# Editing a nanobody against a PPOX class F420-dependent oxidoreductase

The target is a PPOX class F420-dependent oxidoreductase from Actinomycetota, or possibly one domain of it.

Target sequence: MGITNIASEKYLSFTTYRKDGTPKSTPVWIADLQDGTIGFTSASSSWKVKRLANNSSVLLQPSDARGKVKEGTEPVSATAVASTEDFSRVGGAVQKKYGMQFKAIMVFGKLMKLLGRGSGTDTAIIVTPL

Starting nanobody sequence: EVQLAESGGGLVEPGGSLRLSCAASGRSFGSYLMGWGRQAPGKQRELVATIIMPLIIMYVDSVKGRFTISRDNAKNTVYLQMNSLKPEDTAVYYCNAYQWDEDGDFYISWGQGTQVTVSS

Structure prediction before any mutation:
């Protein structure tokens, strides 16, 4: 299963690794970036962004909204990088795919940032297949 | 983890009204951002209405002026008042709540759904 096949999924389980090799998986909302990569948005304050700074190797697997992987699927190996410069481009792609859901998350993230709780959604994560 | 329980669906004639309820239990932060989506036969699930800590309410254009989302914070319950119902509103209606993961990002939890059927 190549990156193009998983780009049509609504949710993916996205696995990053701690320094000790421990996997951490979360569901993510991806968009096809039309250049052989996929992307999603995240908070720059999140642990997945910090883990990517130390280890760019990731796994992706089709999942439900809660992150339970779909039976009969295999994980896809990739590399990922966080990029604040790409936030507007990737955010636009995600907003086009998810519409009001993405807008609601952006509004809520700004509110929580105002209350001193996190950075809000402010960075892109770009995923490149191996 | 948040638990969501919808109620209030049913069969109604065009022009009629229904009030859906969704009780949320579990993590308190999951209940700050709640809403409703719907899925008609053969179509993808779409968001219908979202309420963000009583200050901000969003609707999809097709329901503006007909549907009203509201919230009772004491009961941790979200309501969808649906007026002037049309056959195209026929769908399974799902409550949703956003939950934080340990990373500080959000994901959506959905309920089991309640059927709304609008037909003559």
């Amino acid at each position: 299963m190549g990156i193009t096949n998983i780009a049509s999924e609504k949710y993916l389980s996205f696995t990053t690794y701690r320094k000790d090799g421990t996997p951490k998986s979360t569901p993510v909302w991806i968009a096809d970036l039309q250049d052989g990569t996929i992307g999603f948005t995240s908070a720059s304050s999140s642990w997945k962004v910090k883990r990517l700074a130390n280890n760019s190797s990731v796994l992706l697997q089709p999942s439900d909204a809660r992150g339970k992987v779909k039976e009969g699927t295999e994980p896809v190996s990739a590399t990922a990088v966080a990029s604040t410069e790409d936030f507007s481009r990737v955010g636009g792609a995600v907003q086009k795919k998810y519409g009001m859901q993405f807008k609601a998350i952006m509004v809520f993230g700004k509110l929580m940032k105002l209350l001193g709780r996190g950075s809000g959604t402010d960075t892109a994560i770009i995923v490149t297949p191996l | 983890e948040v638990q969501l329980a919808e109620s209030g669906g049913g069969l109604v004639e065009p022009g009629g009204s229904l009030r859906l309820s969704c009780a949320a239990s579990g993590r308190s932060f999951g209940s700050y951002l709640m809403g409703w989506g719907r899925q008609a036969p053969g179509k993808q699930r779409e968001l219908v209405a979202t309420i963000i800590m009583p200050l901000i309410i969003m609707y999809v254009d097709s329901v503006k002026g007909r549907f009203t989302i509201s919230r009772d914070n004491a009961k941790n319950t979200v309501y969808l008042q649906m007026n002037s119902l049309k056959p195209e509103d026929t769908a399974v209606y799902y409550c949703n709540a956003y939950q934080w993961d340990e990373d500080g990002d959000f994901y959506i939890s959905w309920g089991q759904g309640t059927q709304v059927t609008v037909s003559s």

The target site includes a largely hydrophobic helical stretch from Met100 to Leu115, a strand from Lys24 to Pro27, and a helix bearing Trp47, Lys48 and Arg51. Loops supply Tyr11, Trp29, Ser46, Ala65 and Arg66. The starting binder lays CDR2 against the hydrophobic stretch, while CDR3 reaches across to the basic helix.

Numbering is sequential along each chain and follows no antibody scheme. All structures and binding effects described here are computed, not measured. Each design makes one edit to the reference, the best binder so far, which is initially the starting nanobody.

## Aspartate 103 to methionine

Changing aspartate 103 to methionine in CDR3 lowers predicted affinity, and the edit is discarded. The aspartate rests against target Trp47 and Lys48 and forms salt bridges with Lys48 and Arg51. The variant cannot be placed reliably, so its contacts are unknown, but losing a negative charge beside this basic patch is a plausible cause.

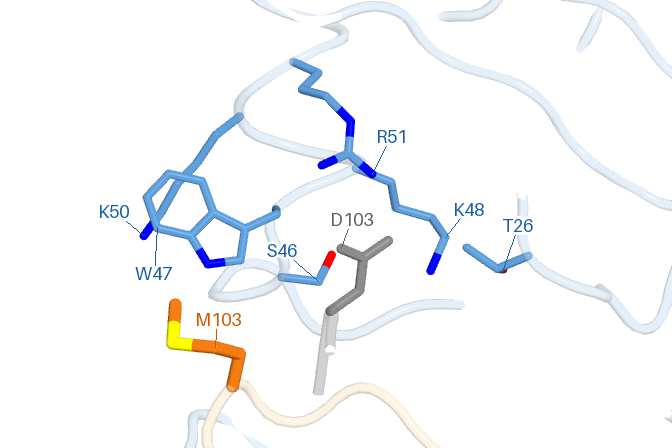
Aspartate 103 to methionine, overlaid on the reference pose, with the old side chain in gray, the new in orange and target residues, including Trp47, Lys48 and Arg51, in blue. Each close-up shows one of several predicted models, with close polar atoms joined by dashes; only those that persist from model to model count as bonds in the text.

## Tyrosine 59 to lysine

The CDR2 edit of tyrosine 59 to lysine leaves predicted affinity about the same and is not kept. Tyrosine only grazes target Met100, and lysine finds no lasting partner. Binder Ile56 also loses its contact with target Val107, at no evident cost.

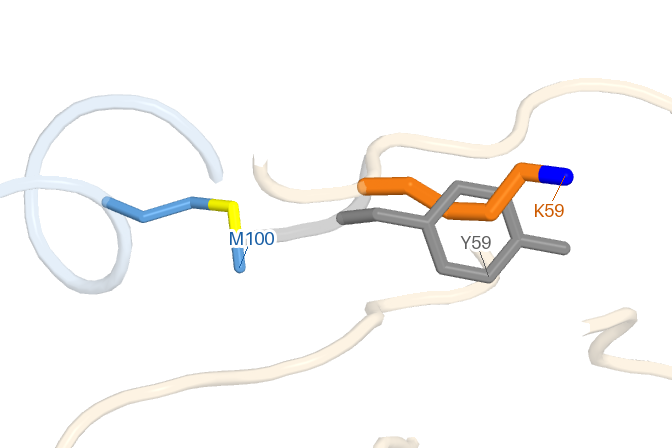
Tyrosine 59 to lysine, with target Met100.

## Methionine 58 to leucine

Editing methionine 58 to leucine, also in CDR2, has little effect on predicted binding, so the reference stands. Methionine lies along target Met100, Lys103, Ala104 and Val107, whereas the shorter leucine reaches only Lys103 and Ala104. Covering the middle of this patch may be sufficient.

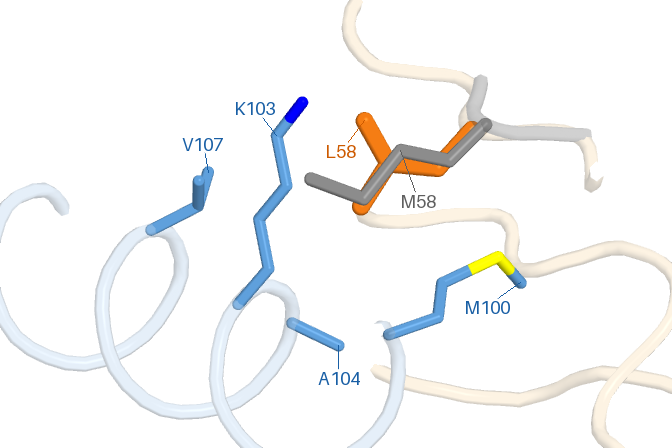
Methionine 58 to leucine, with target Met100, Lys103, Ala104 and Val107.

## Isoleucine 108 to methionine

With isoleucine 108 changed to methionine in CDR3, predicted affinity is essentially unchanged, and isoleucine stays. The new side chain keeps the contact with target Gln101 but gives up Trp29, while binder Met53 gains one with target Leu111. This exchange of hydrophobic residues appears to be an even trade.

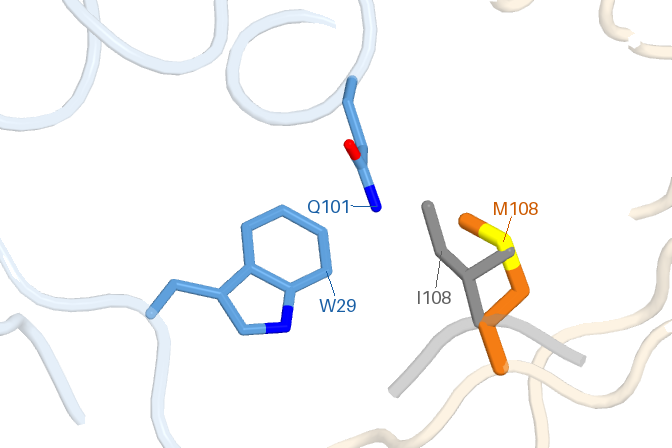
Isoleucine 108 to methionine, with target Trp29 and Gln101.

## Aspartate 103 to threonine

The edit of aspartate 103 to threonine is predicted to impair binding and is dropped. No dependable pose emerges. Threonine is polar and close to aspartate in size, but cannot reproduce its salt bridges to target Lys48 and Arg51. Since methionine also fares poorly, the missing charge is the likeliest shared explanation.

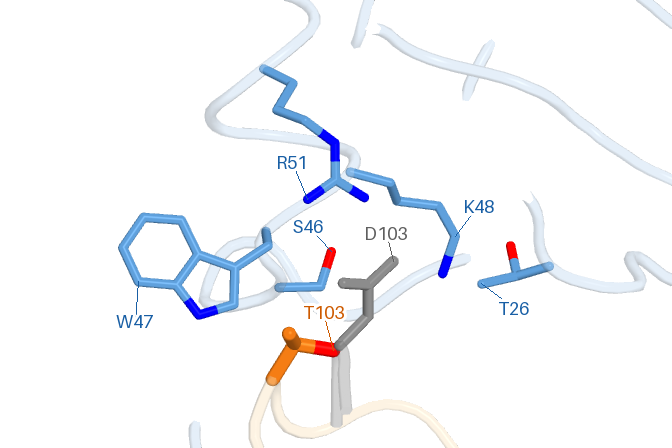
Aspartate 103 to threonine, with target Thr26, Ser46, Trp47, Lys48 and Arg51.

## Tyrosine 59 to aspartate

Changing tyrosine 59 to aspartate is predicted to be roughly neutral, and the reference is retained. Like tyrosine, aspartate merely brushes target Met100. Binder Val60 gains contact with that methionine, while binder Ile56 leaves target Val107. Tolerance of either charge suggests that position 59 is peripheral.

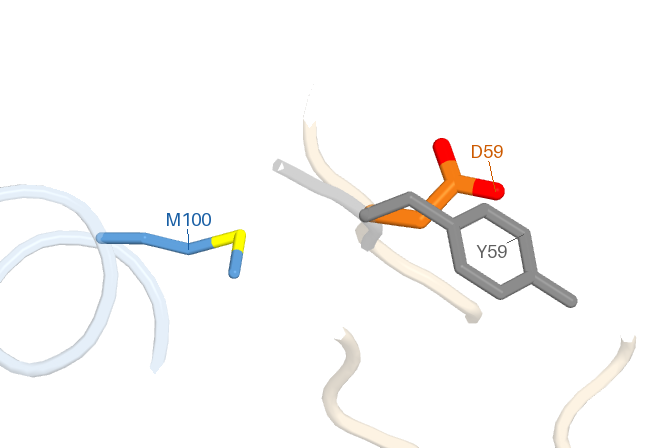
Tyrosine 59 to aspartate, with target Met100.

## Proline 54 to glycine

Editing proline 54 to glycine in CDR2 is predicted to stabilize the complex, and this design becomes the reference. Neither residue makes a persistent contact with the target. Elsewhere, binder Met53 settles against target Leu111, binder Asp101 loses its salt bridge to target Lys48, and binder Asp105 no longer packs against target Ser42.

Proline restricts the backbone and glycine frees it, so the loop may fit the hydrophobic helix more easily. The new Met53 contact is an incomplete explanation, because it also appears in the neutral Met108 design.

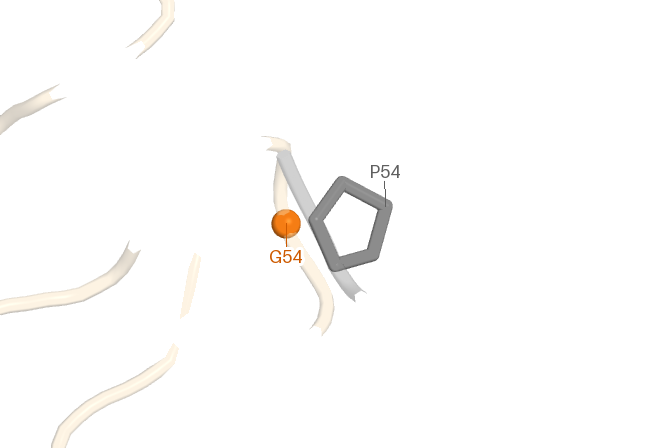
Proline 54 to glycine, with no target residue near enough to draw.

## Glycine 104 to asparagine

When glycine 104 is changed to asparagine in CDR3, predicted affinity is lower, and glycine is kept. Neither residue engages the target steadily, and binder Phe29 even gains contact with target Met112, so the contacts do not explain the loss. The loop may need glycine's flexibility between binder Asp103 and Asp105.

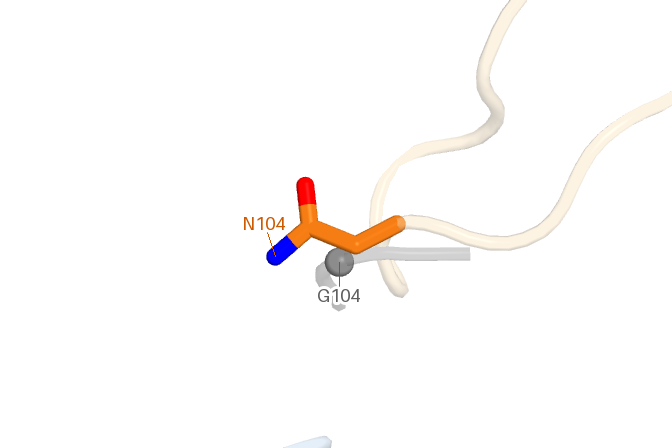
Glycine 104 to asparagine, with no target residue within drawing range.

## Isoleucine 52 to leucine

The CDR2 edit of isoleucine 52 to leucine is predicted to destabilize the complex and is set aside. Isoleucine nestles among target Ala104, Val107 and Phe108, while the variant's pose is too uncertain to interpret. These side chains share size and hydrophobicity but branch differently, which suggests that shape matters here.

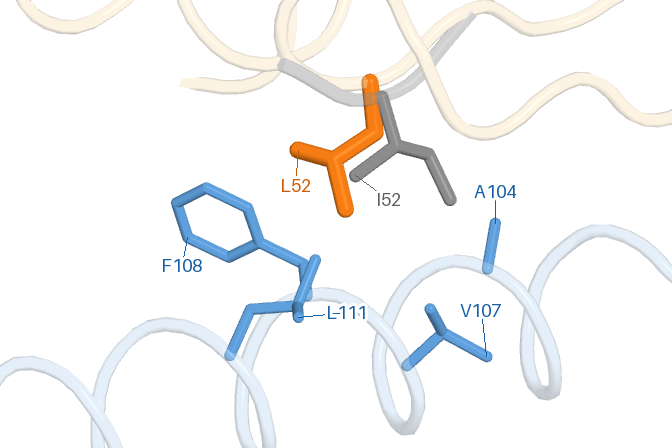
Isoleucine 52 to leucine, overlaid on the reference pose, with target Ala104, Val107, Phe108 and Leu111.

## Isoleucine 108 to glutamate

Changing isoleucine 108 to glutamate makes predicted affinity much higher, and the edit joins Gly54 in the reference. Isoleucine simply lies against target Trp29 and Gln101. Glutamate forms hydrogen bonds with these residues and with target Tyr11, against which it also packs. Further packing appears between binder Glu1, Leu33 and Met53 and target Arg66, Ile105 and Met112, respectively.

Although this part of the target is aromatic, its tyrosine hydroxyl, tryptophan ring NH and glutamine amide can all donate hydrogen bonds. A carboxylate accepts them readily, which probably explains why glutamate brings a gain where methionine does not.

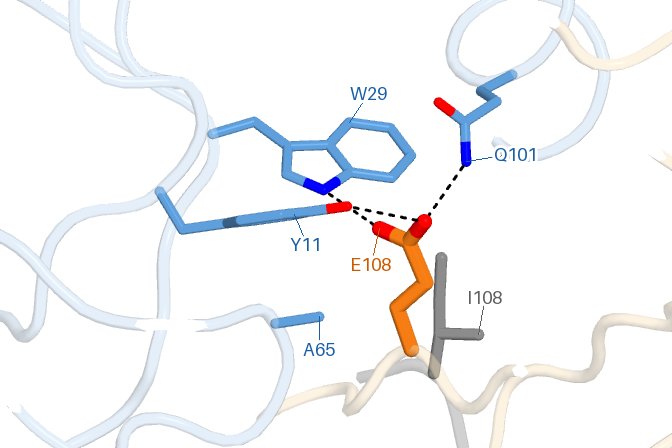
Isoleucine 108 to glutamate, with target Tyr11, Trp29, Ala65 and Gln101.

## Glutamine 99 to glutamate

The edit of glutamine 99 to glutamate in CDR3 is predicted to improve binding and is carried forward with Gly54 and Glu108. Glutamine scarcely reaches target Arg66, whereas glutamate forms a salt bridge with it. Because the side chains are nearly identical in shape, the added charge is the probable source of the gain.

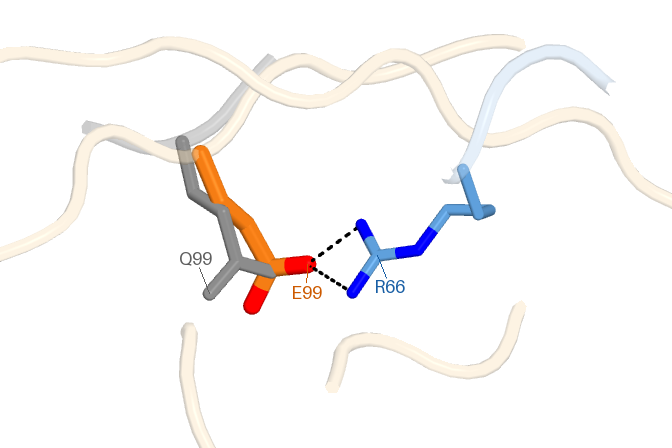
Glutamine 99 to glutamate, with target Arg66.

## Tryptophan 100 to phenylalanine

Editing tryptophan 100 to phenylalanine in CDR3 hardly alters predicted affinity, so tryptophan remains. Either ring rests on target Ile105 and Phe108, suggesting that the smaller one covers enough surface. Binder Asp103 loses its salt bridge to target Arg51, so that particular pairing seems dispensable in this design.

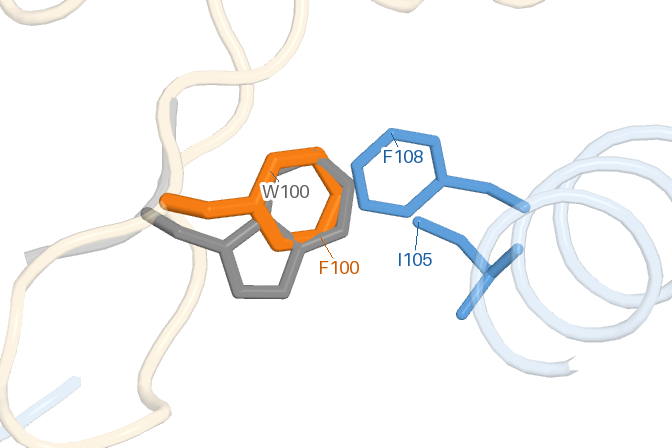
Tryptophan 100 to phenylalanine, with target Ile105 and Phe108.

## Phenylalanine 106 to isoleucine

With phenylalanine 106 changed to isoleucine in CDR3, the complex is predicted to be about as stable, and the reference holds. Isoleucine preserves the contact with target Ile105 but not that with Trp29. Hydrophobic bulk appears adequate here without an aromatic ring.

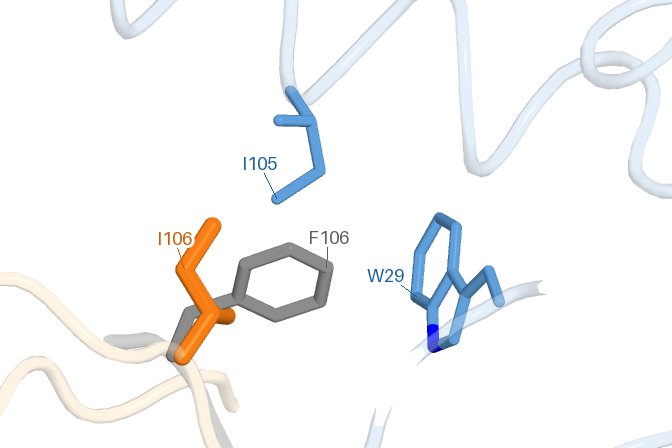
Phenylalanine 106 to isoleucine, with target Trp29 and Ile105.

## Methionine 53 to arginine

Changing methionine 53 to arginine in CDR2 gives similar predicted affinity, and the edit is not adopted. Methionine touches target Phe108, Leu111 and Met112. Arginine retains only Leu111 and brings its positive charge near target Arg117. Binder Ile52 and Val60 also lose contact with target Ala104 and Met100, respectively. These changes look unfavorable and do not explain the neutral outcome.

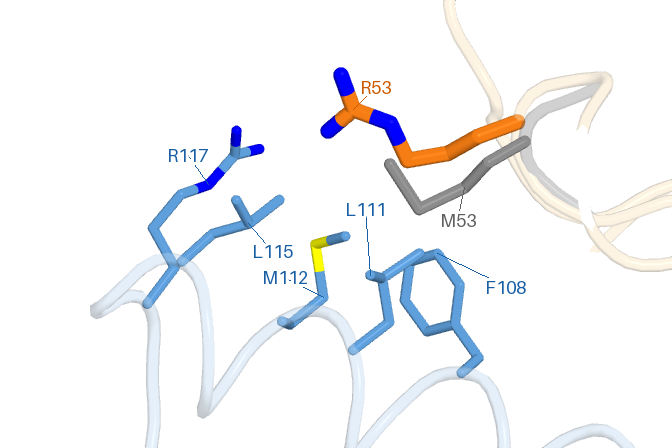
Methionine 53 to arginine, with target Phe108, Leu111, Met112, Leu115 and Arg117.

## Isoleucine 52 to leucine in the current reference

Repeated alongside Gly54, Glu99 and Glu108, the edit of isoleucine 52 to leucine again lowers predicted affinity and is rejected. This time the contacts can be read. Leucine keeps target Phe108 but trades Ala104 and Val107 for Leu111, while binder Met53 loses its hold on target Phe108, Leu111 and Met112. The altered branching seems to disturb how CDR2 sits on the helix.

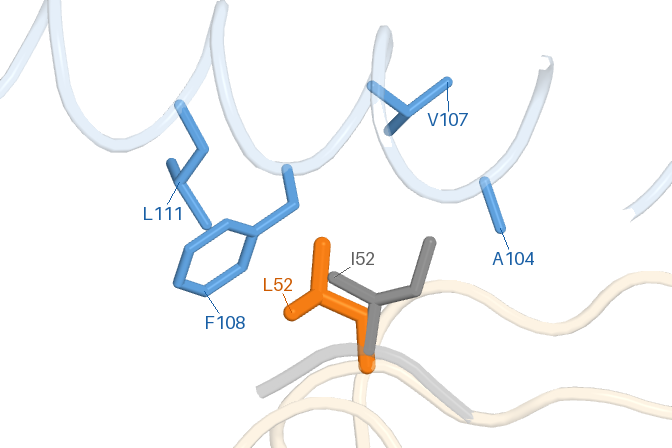
Isoleucine 52 to leucine, with target Ala104, Val107, Phe108 and Leu111.

## Glycine 104 to threonine

Editing glycine 104 to threonine is predicted to impair binding, so glycine stays. Glycine only skims target Ser46, whereas threonine meets target Thr26 and Pro27 and makes a backbone hydrogen bond with Lys48. Binder Asp105 also gains a hydrogen bond to target Ser42.

Against this, binder Asp103 loses its packing and backbone hydrogen bond with target Trp47, and binder Met53 leaves target Met112. Together with the asparagine result, this suggests that glycine permits a loop shape worth more than the added contacts.

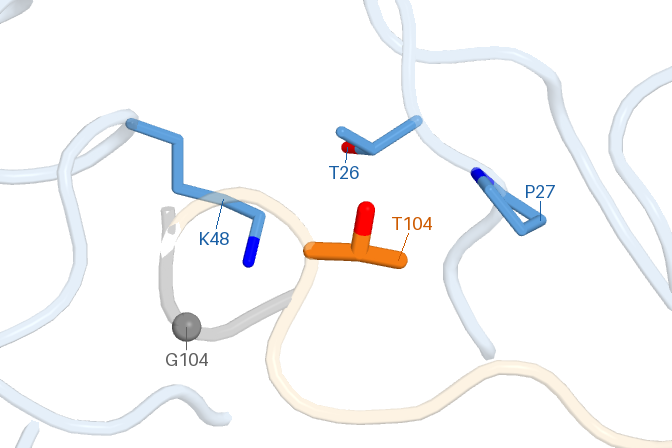
Glycine 104 to threonine, with the earlier binder overlaid on the new pose beside target Thr26, Pro27 and Lys48.

## Serine 109 to asparagine

The CDR3 edit of serine 109 to asparagine makes no appreciable difference to predicted binding and is not retained. Either residue forms a hydrogen bond with target Arg66, and asparagine's extra packing against it apparently adds little.

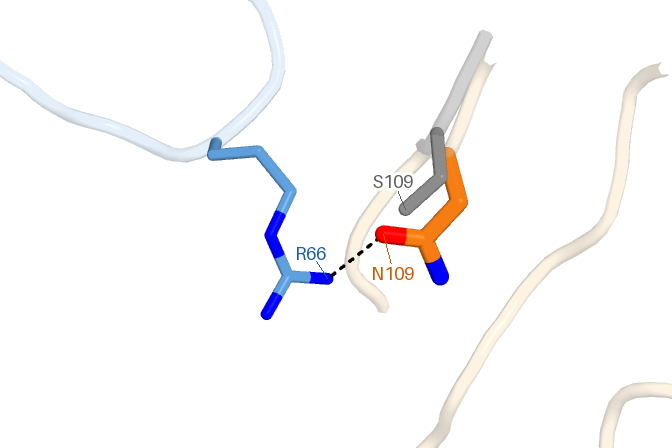
Serine 109 to asparagine, with target Arg66.

## Glutamate 102 to glutamine

After glutamate 102 is changed to glutamine in CDR3, predicted affinity stays about level, and the reference is unchanged. Each makes only glancing contact with target Trp47. This glutamate has no salt bridge to the target, which may be why its charge is expendable.

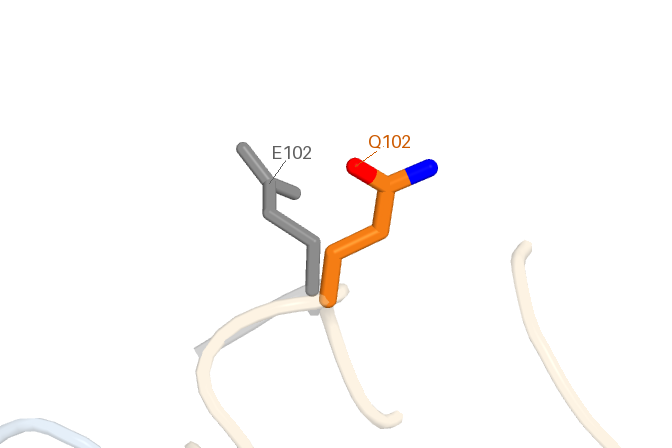
Glutamate 102 to glutamine, with no target residue close enough to show.

## The final design

The best design combines proline 54 to glycine, glutamine 99 to glutamate and isoleucine 108 to glutamate. Its predicted affinity is much higher than that of the starting nanobody, and its interface is modelled with confidence.

Final sequence: EVQLAESGGGLVEPGGSLRLSCAASGRSFGSYLMGWGRQAPGKQRELVATIIMGLIIMYVDSVKGRFTISRDNAKNTVYLQMNSLKPEDTAVYYCNAYEWDEDGDFYESWGQGTQVTVSS

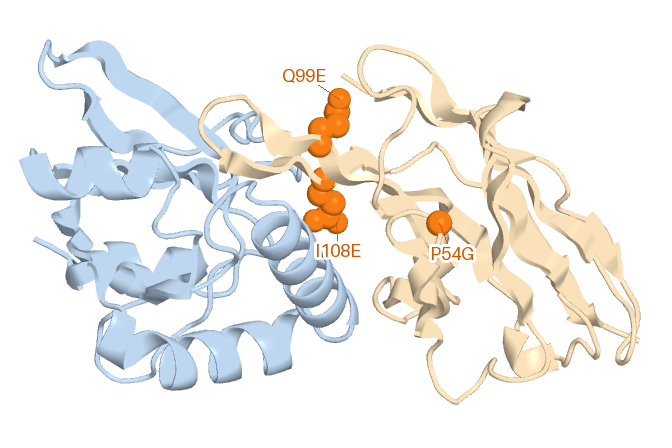
The final complex, with the target in pale blue, the binder in pale orange and the side chains that differ from the start as orange spheres.

## What the target wants from a binder

The predictions favor hydrophobic cover for the target helix around Ala104, Ile105 and Phe108, supplied by binder Leu33, Ile52, Met53, Met58, Tyr98, Trp100 and Phe106. Binder positions 53, 58, 100 and 106 tolerate the replacements tried, but position 52 prefers isoleucine to leucine.

They also favor carboxylates placed opposite suitable partners. Binder Glu108, facing the hydrogen bond donors of target Tyr11, Trp29 and Gln101, gives the largest predicted gain, and binder Glu99 adds a salt bridge to target Arg66. Binder Asp101, Asp103 and Asp105 meet the basic patch of target Lys24, Lys48 and Arg51. The charge changes tried at peripheral binder positions 59 and 102 achieve little.

In the binder's loops, the predictions prefer glycine at positions 54 and 104, probably for backbone freedom. They argue against neutralizing Asp103, leaving a hydrophobic residue at position 108, or adding a side chain at position 104, even one that makes new contacts.